Researcher: The target is the chloroplastic GCN5-related N-acetyltransferase 10 (GNAT10) of Arabidopsis thaliana: CASTESLTSLTQNNAAEIELKYLVSQHGWDVRRLNRDDEDEIRRVSLVQAEAFHIPLALFDDFFFMFFQAEVLSALLYKLKNSPPDRYACLVAEQTSETETLSSSSVVGVVDVTAQTESSVLRYFPGVEEYLYVSGLAVSKSQRRKKMASTLLKACDVLCYLWGFKLLALRAYEDDAAARNLYSNAGYSVVETDPLWTSTWIGRKRRVLMSKRFS

The starting antibody Fv is: VH: EVQLVESGGGLVQPGGSLRLSCAASGFTFSDYYIHWVRQAPGKGLEWVAYISSSGSYTYYADSVKGRFTISADTSKNTAYLQMNSLRAEDTAVYYCAREWELPDAFDIWGQGTLVTVSS VL: DIQMTQSPSSLSASVGDRVTITCRASQSISSYLAWYQQKPGKAPKLLIYAASSLQSGVPSRFSGSRSGTDFTLTISSLQPEDFATYYCQQSYSTPWTFGQGTKVEIK

Here is the predicted structure of the unmutated complex.
């Protein structure tokens, strides 16, 4: 009984040394998986996500933002605790450091990748049983944010390959030309879809399904 | 007019040094990455190095790492390639190229400058 | 490093011919591939990016496609100005690498 704990400790040390491997390092951006054991990093990621998707209000905005961030953090924690490590990843982008310092790197971009089996996607891809869904792409207001976003998307490709998936999918708002150009340049194509019979809420924008196939 | 112009090529002996310049005009230099790509006479294209326009991030091909240094001066809209310990196999036309903001492709190239390393 | 293997290394064709050039990657590079045209004494010119997207100002007779790790540049009806050397280039992983080139000559 006691001998297996010693061997497990050595194995854990080797895994920890490998854990920090970057998936993609290009254009001054390093992309890696979120360290689920680092509470400060998880909170920083939730802030990046909340800032990217928050719609400011004229009154009491600080209160609503704090509530929204708490919801984002809660959702992130749930996914981190309840998803197998080869079926969900939160990818984080940070600036490449040319000098090693005692200061930690700061996260400035994030994207979620989740294994899914939804029929709303699979009906367009005969023979595909599951796919990776890319969501929550959020980057800071840096002048270099387009290269950061493309580097995050390359890391999704790396995970797709490493996890053995053949299909990446995402949704972009139909009228968001910048996002659609970003995804198109990353090799995503709009999927021909049946007209959405699902109700469109008043003021809700339509989205298009985009995909990238690896077979 | 968007333009990249190389200069500084010439004849140099093995072991010598040479500095190439890549002057940019017609675009916001600080928004792009600048690459050096070389082509030996009668041969194909070989990527050499890149630099972010801020000068903060560089990467080199293994064949030149430790011998070549890429730098940029954003106030002059110019990138530089300092080539030290030159060898005969470094003989090539050296192009500078702008990596497009999106996608990762070289959309603007200079006309090239010839570097000949010969005793 | 990702090796890019072009075929053929050269070909002869007549004006009006359909020309196909193939580039194979040594590993998956997703859609991060560009095609360039180079005429003698000139710098390369970008034709295709992201495997299949046509650069602005490039004639529509040029097209690119991908099947797995095999990439194809097609010229649907060869014109006199298309006689040149063509290179593929991967931008998936550093170092960026080029194919060895395909020379298209007048038959």
């Amino acid at each position: 009984c006691a001998s297996t704990e010693s061997l497990t400790s050595l194995t854990q040390n080797n895994a920890a040394e490998i854990e920090l491997k970057y998936l993609v390092s290009q254009h001054g951006w390093d992309v890696r998986r979120l360290n689920r054991d680092d509470e400060d990093e998880i909170r920083r990621v939730s802030l990046v996500q909340a800032e990217a998707f928050h719609i400011p209000l004229a009154l009491f905005d600080d209160f609503f933002f704090m509530f929204f961030q708490a919801e984002v953090l809660s959702a992130l924690l749930y996914k981190l605790k309840n998803s197998p490590p080869d079926r969900y990843a939160c990818l984080v982008a940070e600036q490449t450091s040319e000098t090693e310092t005692l200061s930690s790197s700061s996260v400035v971009g994030v994207v979620d990748v989740t294994a899914q089996t939804e029929s709303s996607v699979l009906r367009y891809f005969p023979g595909v049983e599951e796919y990776l869904y890319v969501s929550g792409l959020a980057v800071s207001k840096s002048q270099r944010r387009k290269k950061m976003a493309s580097t995050l998307l390359k890391a999704c490709d790396v995970l797709c390959y490493l996890w053995g998936f053949k299909l990446l999918a995402l949704r972009a708002y139909e009228d968001d030309a910048a996002a659609r150009n970003l995804y198109s340049n990353a090799g995503y194509s709009v999927v021909e879809t049946d007209p959405l019979w699902t109700s469109t809420w008043i003021g809700r924008k339509r989205r298009v399904l985009m995909s990238k196939r690896f077979s | 007019e968007v333009q990249l112009v190389e200069s500084g090529g010439g004849l140099v002996q093995p072991g010598g040094s040479l500095r190439l310049s890549c002057a940019a005009s017609g675009f916001t230099f600080s928004d792009y990455y600048i690459h050096w790509v070389r082509q030996a006479p009668g041969k194909g294209l070989e990527w050499v190095a890149y630099i972010s326009s801020s000068g903060s991030y560089t990467y080199y091909a293994d064949s030149v790492k430790g011998r070549f240094t890429i730098s940029a001066d954003t106030s002059k809209n110019t990138a530089y390639l300092q080539m030290n310990s030159l060898r005969a196999e470094d003989t090539a036309v050296y192009y500078c190229a702008r990596e497009w903001e999106l996608p990762d492709a070289f959309d603007i190239w200079g006309q090239g400058t010839l570097v000949t390393v010969s005793s | 490093d990702i090796q890019m293997t072009q075929s053929p290394s050269s070909l002869s064709a007549s004006v009006g011919d359909r020309v196909t050039i193939t580039c194979r990657a040594s590993q998956s590079i997703s859609s991060y591939l560009a095609w360039y045209q180079q005429k003698p004494g000139k710098a390369p010119k970008l034709l295709i990016y992201a495997a299949s997207s046509l650069q602005s100002g490039v004639p529509s007779r040029f097209s690119g496609s991908r099947s797995g790790t095999d990439f194809t540049l097609t010229i649907s009806s060869l014109q006199p100005e298309d006689f040149a050397t063509y290179y593929c280039q991967q931008s998936y992983s550093t170092p960026w690498t080029f194919g060895q080139g395909t020379k298209v000559e007048i038959k």

Where do they meet?

Modeller: All structures and binding effects here are computed rather than measured. H: and L: mark the heavy and light chains, each numbered sequentially; unprefixed residues are the target's. The heavy chain covers the loops bearing H27 and K147, with H:E99 pairing with K147, and H:D104 with K147 and helical K154. The light chain reaches Q26, K154, D157, N185 and the strand around K212.

Researcher: Which way do L:S91Y, L:S93D and L:W96Y together shift affinity?

Modeller: Sharply downward, by prediction. In the reference, the best design so far, these CDR-L3 residues face the target: L:S91's backbone hydrogen-bonds to K154, L:S93 grazes Q26, and L:W96 rests against Q26 and H27. The mutant has no reliable pose, so its contacts cannot explain the drop.

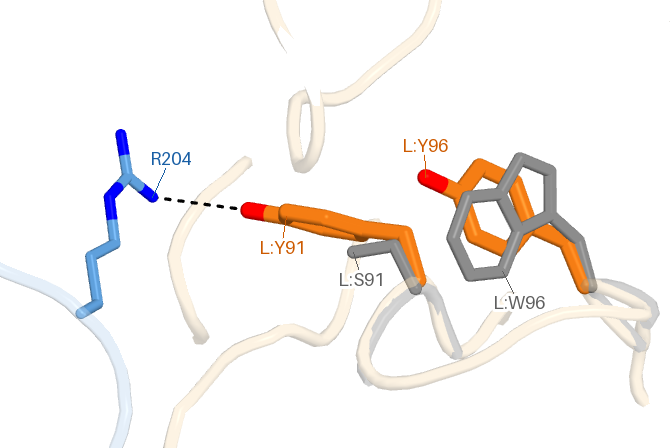
L:S91Y and L:W96Y with R204, the old binder overlaid on the new pose, old side chains gray, new ones orange and target residues blue. The close-ups each come from a single predicted structure, whose polar contacts are dashed; only those that persist from model to model count as bonds in the text.

Researcher: Would L:S30D with L:W96Y be preferred over the reference?

Modeller: No, the reference is predicted to bind far better. L:S30, in CDR-L1, hydrogen-bonds to D157 and K212. An aspartate might repel D157, but the new placement is uncertain and either edit could be responsible.

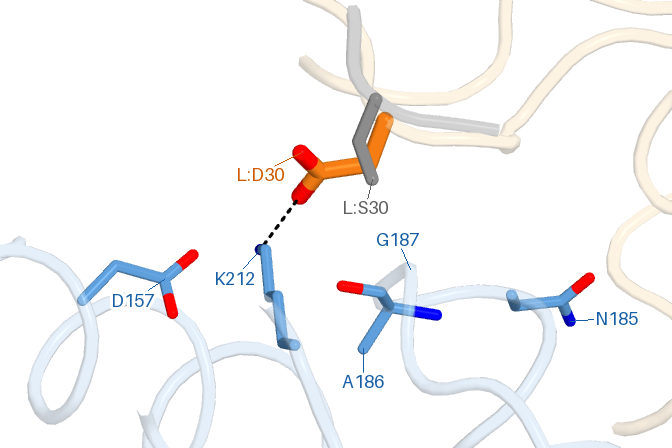
L:S30D with D157, N185 and K212, the old binder overlaid on the new pose.

Researcher: Do L:A50Y and L:W96Y make the binder stickier?

Modeller: No, much less sticky in the prediction. Small L:A50, in CDR-L2, lies against N185. Tyrosine might crowd that helix, though no dependable pose confirms it.

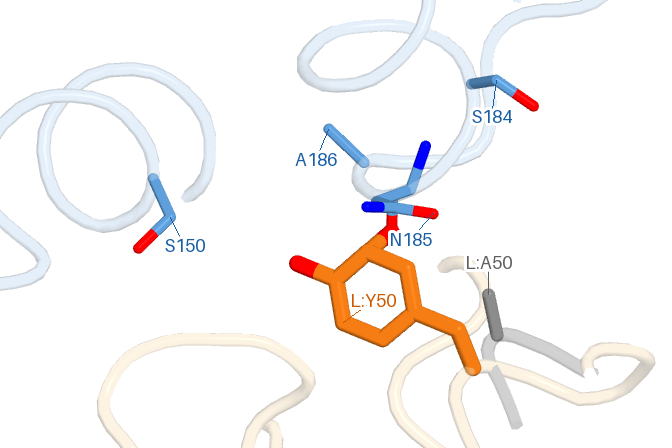
L:A50Y with S150, S184, N185 and A186.

Researcher: Do H:D31H and L:S31T weaken or strengthen the association?

Modeller: They are predicted to weaken it. H:D31 only brushes Q143, as L:S31 does G187. These marginal contacts don't explain the loss, and the mutant's placement is unresolved.

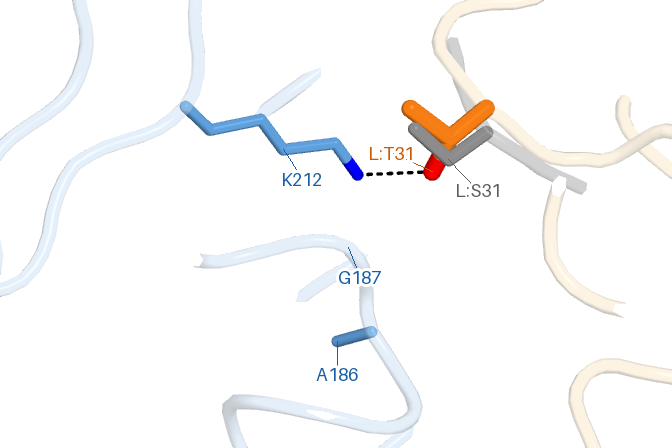
L:S31T with A186, G187 and K212.

Researcher: Would L:S91H with L:W96Y strengthen the grip?

Modeller: No, the computed grip is far weaker. The edits add bulk near K154 and shrink the ring beside Q26 and H27. Without a trustworthy pose, the cause stays open.

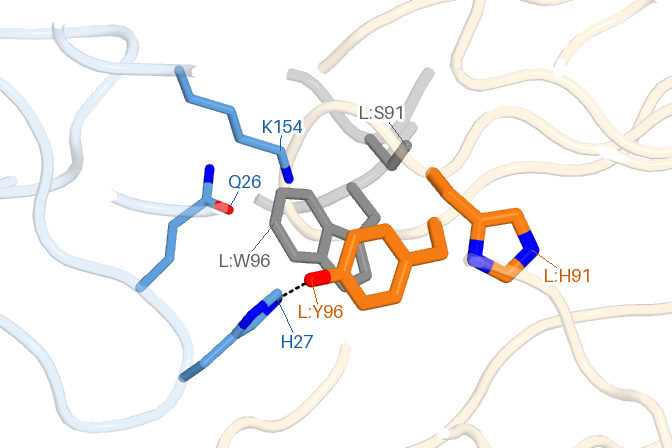
L:W96Y and L:S91H with Q26, H27 and K154.

Researcher: Which way does affinity move with H:Y33W and L:W96Y?

Modeller: Upward; predicted affinity rises, and this mutant becomes the reference. In CDR-H1, H:W33 keeps touching H27 and K147, adds K146, and hydrogen-bonds to the backbone of R145 instead of H27. L:Y96 retains H27 but loses Q26. The binder shifts, with H:D31 gaining a salt bridge to R145 and H:E99 leaving H27. The broader ring may suit this basic loop, but neither edit is isolated.

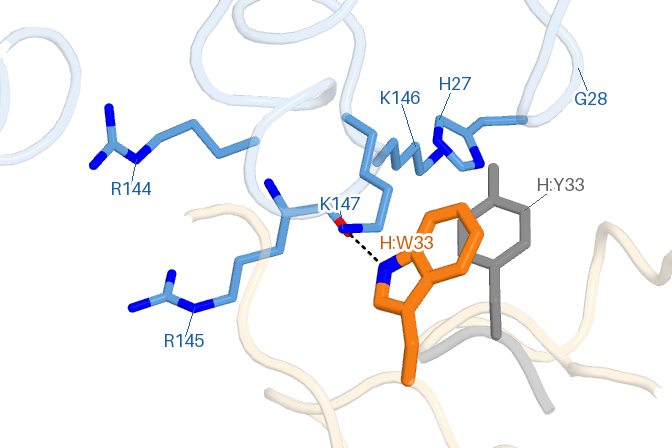
H:Y33W with H27, R145, K146 and K147.

Researcher: Would H:W33Y with H:E101D be preferred over this reference?

Modeller: No, the reference is expected to bind far better. There, H:W33 and CDR-H3's H:E101 both hydrogen-bond to R145's backbone. Smaller side chains might lose that reach, but the mutant cannot be placed reliably.

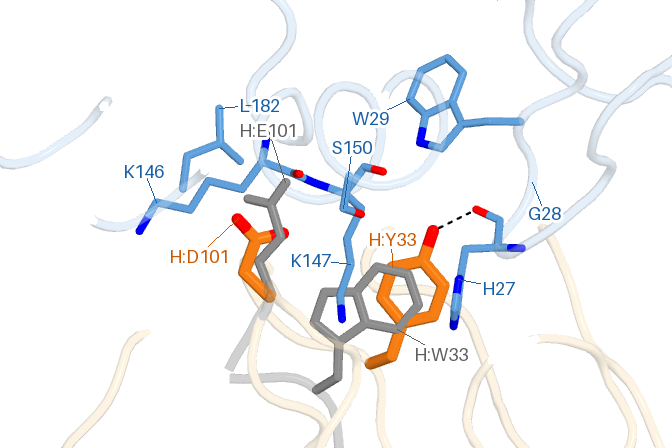
H:W33Y and H:E101D with H27, K146, K147 and S150.

Researcher: Do H:W33Y and H:S53D make it stickier?

Modeller: No, probably less sticky, as modelled. H:Y33 bonds to the backbones of H27 and K146. H:S53 hardly reaches R145, whereas H:D53 bonds to K146's backbone. H:S54 and H:S56 gain bonds to R145, but these may not repay losing its salt bridge with H:D31.

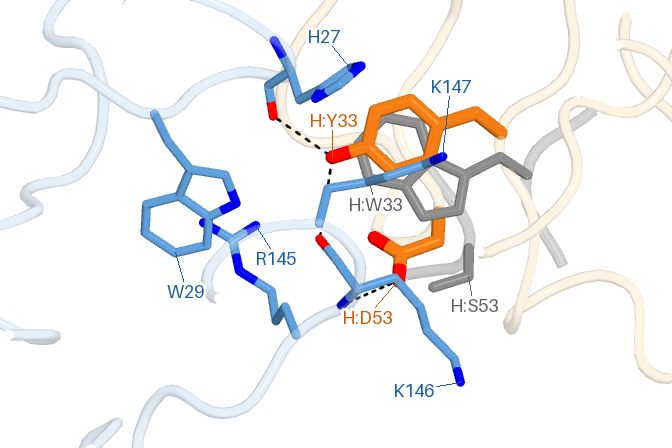
H:W33Y and H:S53D with H27, R145 and K146.

Researcher: Does H:W33Y with H:Y59S weaken or strengthen the association?

Modeller: It greatly weakens the predicted association. The tryptophan lying along K146 and K147 is gone, while H:Y59, in CDR-H2, has no lasting contact to lose. No credible pose emerges to explain more.

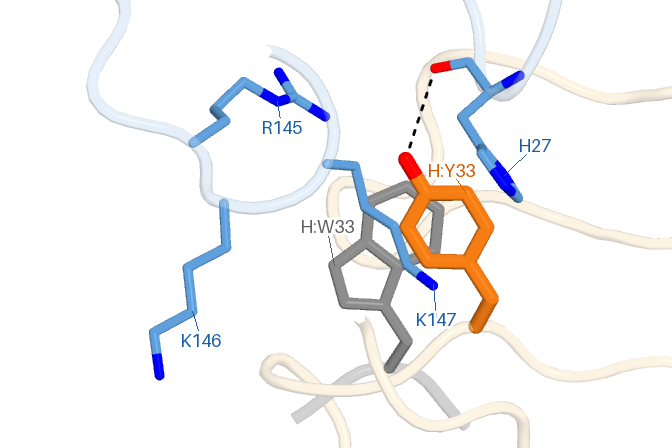
H:W33Y with H27, R145, K146 and K147.

Researcher: Would H:W33Y with L:S91Y tighten the grip?

Modeller: No, the modelled grip is much looser. Besides removing that tryptophan, this puts a large ring where L:S91 just skims K154. Crowding is conceivable, but the new contacts are uncertain.

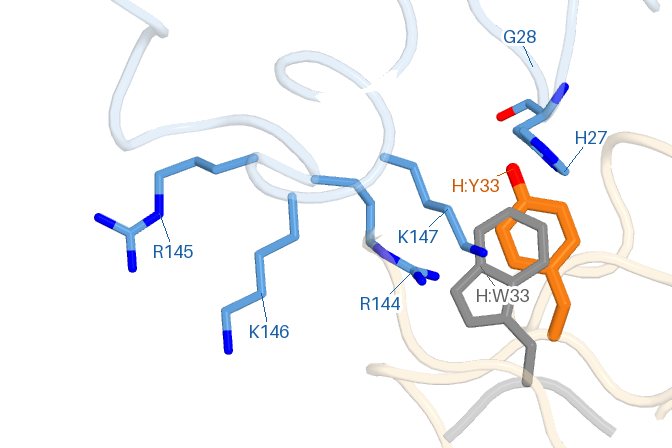
H:W33Y with H27, G28 and R144 through K147.

Researcher: Where do H:W33Y and H:L102M take affinity?

Modeller: Steeply downward, by prediction. H:L102 rests on helical L182, and the longer methionine also reaches A178 and N181. H:Y33 trades the bond to R145's backbone for bonds to those of H27 and K146. The contacts don't explain so large a loss.

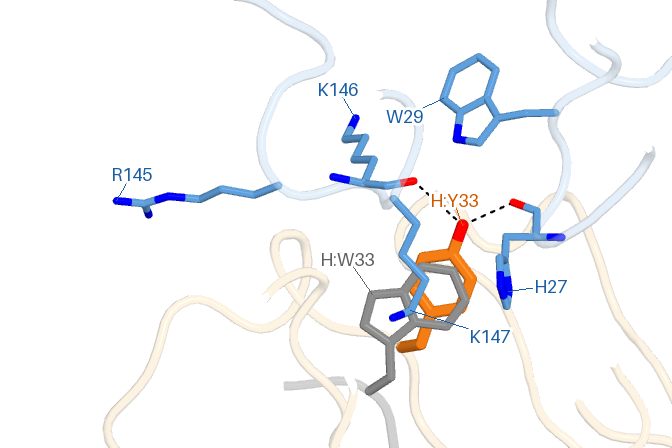
H:W33Y with H27, W29, R145, K146 and K147.

Researcher: Would a mutant with H:W33Y, H:Y59S, H:E101D and L:Y92W be preferred?

Modeller: Yes, it is predicted to bind better, and all four edits enter the reference. L:W92 keeps the tyrosine's backbone bonds to Q26 and K154 and now lies across helical K154, D157, V158 and Y161. H:D101 bonds to K147 instead of R145, H:Y33 regains H27's backbone, and H:S59 makes no stable contact. The pose shifts, bringing L:S28 against Y161 and breaking H:D31's salt bridge. Covering more helix plausibly offsets leaving R145, though no single edit can be credited.

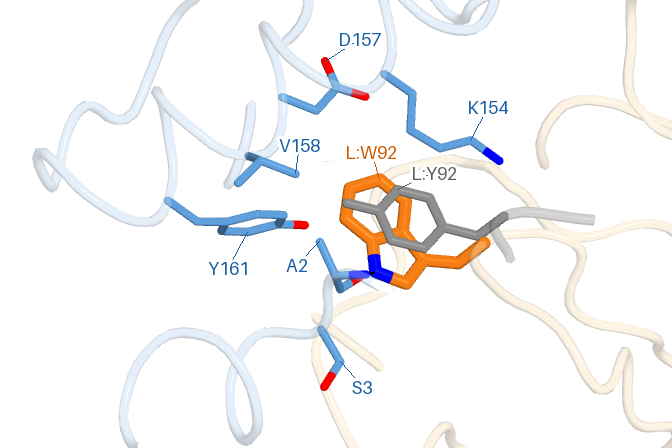
L:Y92W with K154, D157, V158 and Y161.

Researcher: Do H:S52D, H:S59Y and H:D104E make the binder stickier?

Modeller: Yes, stickier as computed, and this becomes the reference. H:E104 keeps the salt bridges to K147 and K154 and adds a hydrogen bond to S150, perhaps through its extra length. Neither CDR-H2 position touches the target steadily, before or after. H:Y33 leaves H27, and H:Y50 switches from that residue's backbone to its side chain. The three edits' effects cannot be separated.

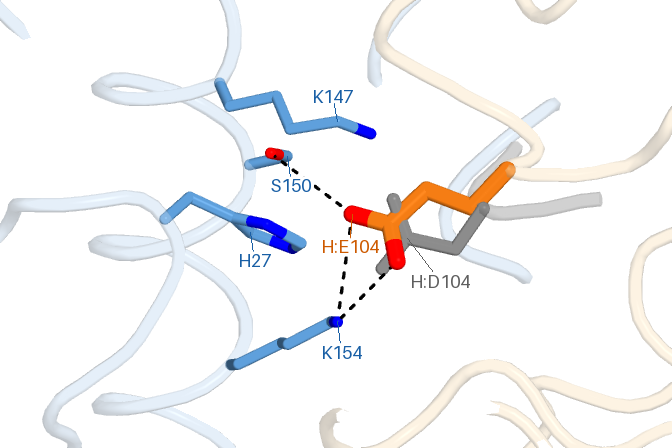
H:D104E with H27, K147, S150 and K154.

Researcher: Does L:S31T alone weaken or strengthen the association?

Modeller: It slightly strengthens the predicted association and is carried forward. Threonine keeps serine's hydrogen bonds to K212 and A186's backbone while settling against G187 and K212, plausibly through its added methyl group. The earlier loss with this edit may reflect H:D31H or the different surrounding design.

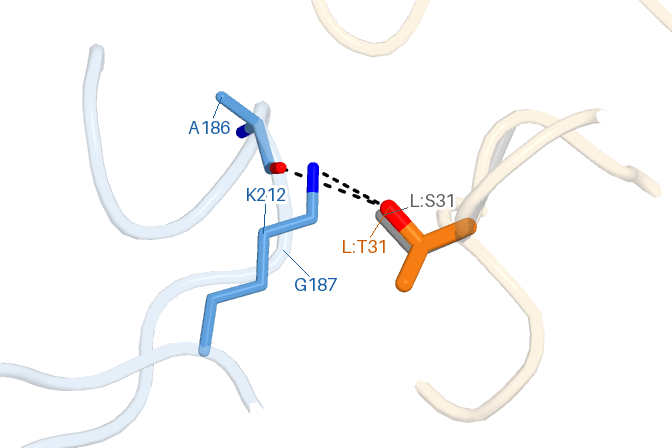
L:S31T with A186, G187 and K212.

Researcher: Would L:S30K strengthen the grip?

Modeller: No, the expected grip is far weaker, and the reference stands. Lysine lies against D157 and F214 but loses serine's hydrogen bonds to D157 and K212 and its backbone bond to Y161. Heavy-chain contacts rearrange too. A small hydroxyl seems to suit this spot between opposite charges, where lysine could repel K212 just as aspartate could repel D157.

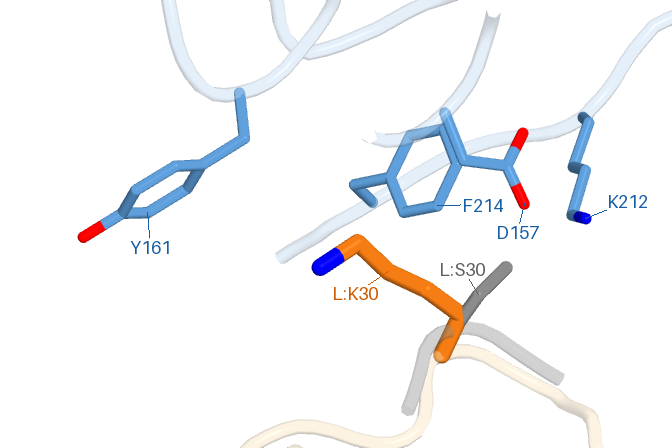
L:S30K with D157, Y161, K212 and F214.

Researcher: Which design is best overall?

Modeller: The one carrying H:S52D, H:E101D, H:D104E, L:S31T, L:Y92W and L:W96Y, with H:Y33 and H:Y59 restored. It has a confidently modelled interface and is predicted to bind far better than the start: VH: EVQLVESGGGLVQPGGSLRLSCAASGFTFSDYYIHWVRQAPGKGLEWVAYIDSSGSYTYYADSVKGRFTISADTSKNTAYLQMNSLRAEDTAVYYCAREWDLPEAFDIWGQGTLVTVSS VL: DIQMTQSPSSLSASVGDRVTITCRASQSISTYLAWYQQKPGKAPKLLIYAASSLQSGVPSRFSGSRSGTDFTLTISSLQPEDFATYYCQQSWSTPYTFGQGTKVEIK

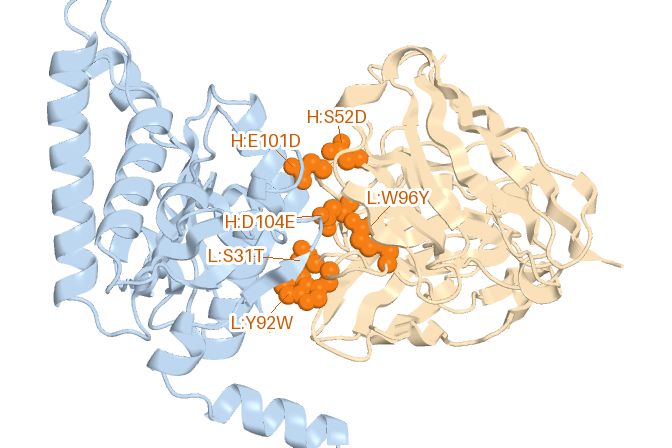
The final complex, with the target pale blue, the binder pale orange and side chains that differ from the start as orange spheres.

Researcher: What does this target want from a binder?

Modeller: The predictions favor an acidic CDR-H3, with H:E99, H:D101 and H:E104 around K147, and H:E104 also pairing with K154. They favor aromatic rings nearby: H:Y33 along K146 and K147, H:Y50, H:Y57 and L:Y96 around H27, and broad L:W92 across the K154 helix. Hydrophobic H:L102 covers L182, while small hydroxyl side chains at L:S30 and L:T31 bond around K212.

They disfavor lysine at L:S30. Aspartate there, rings at L:A50 or L:S91, and methionine at H:L102 also look best avoided, though each appears only alongside other edits.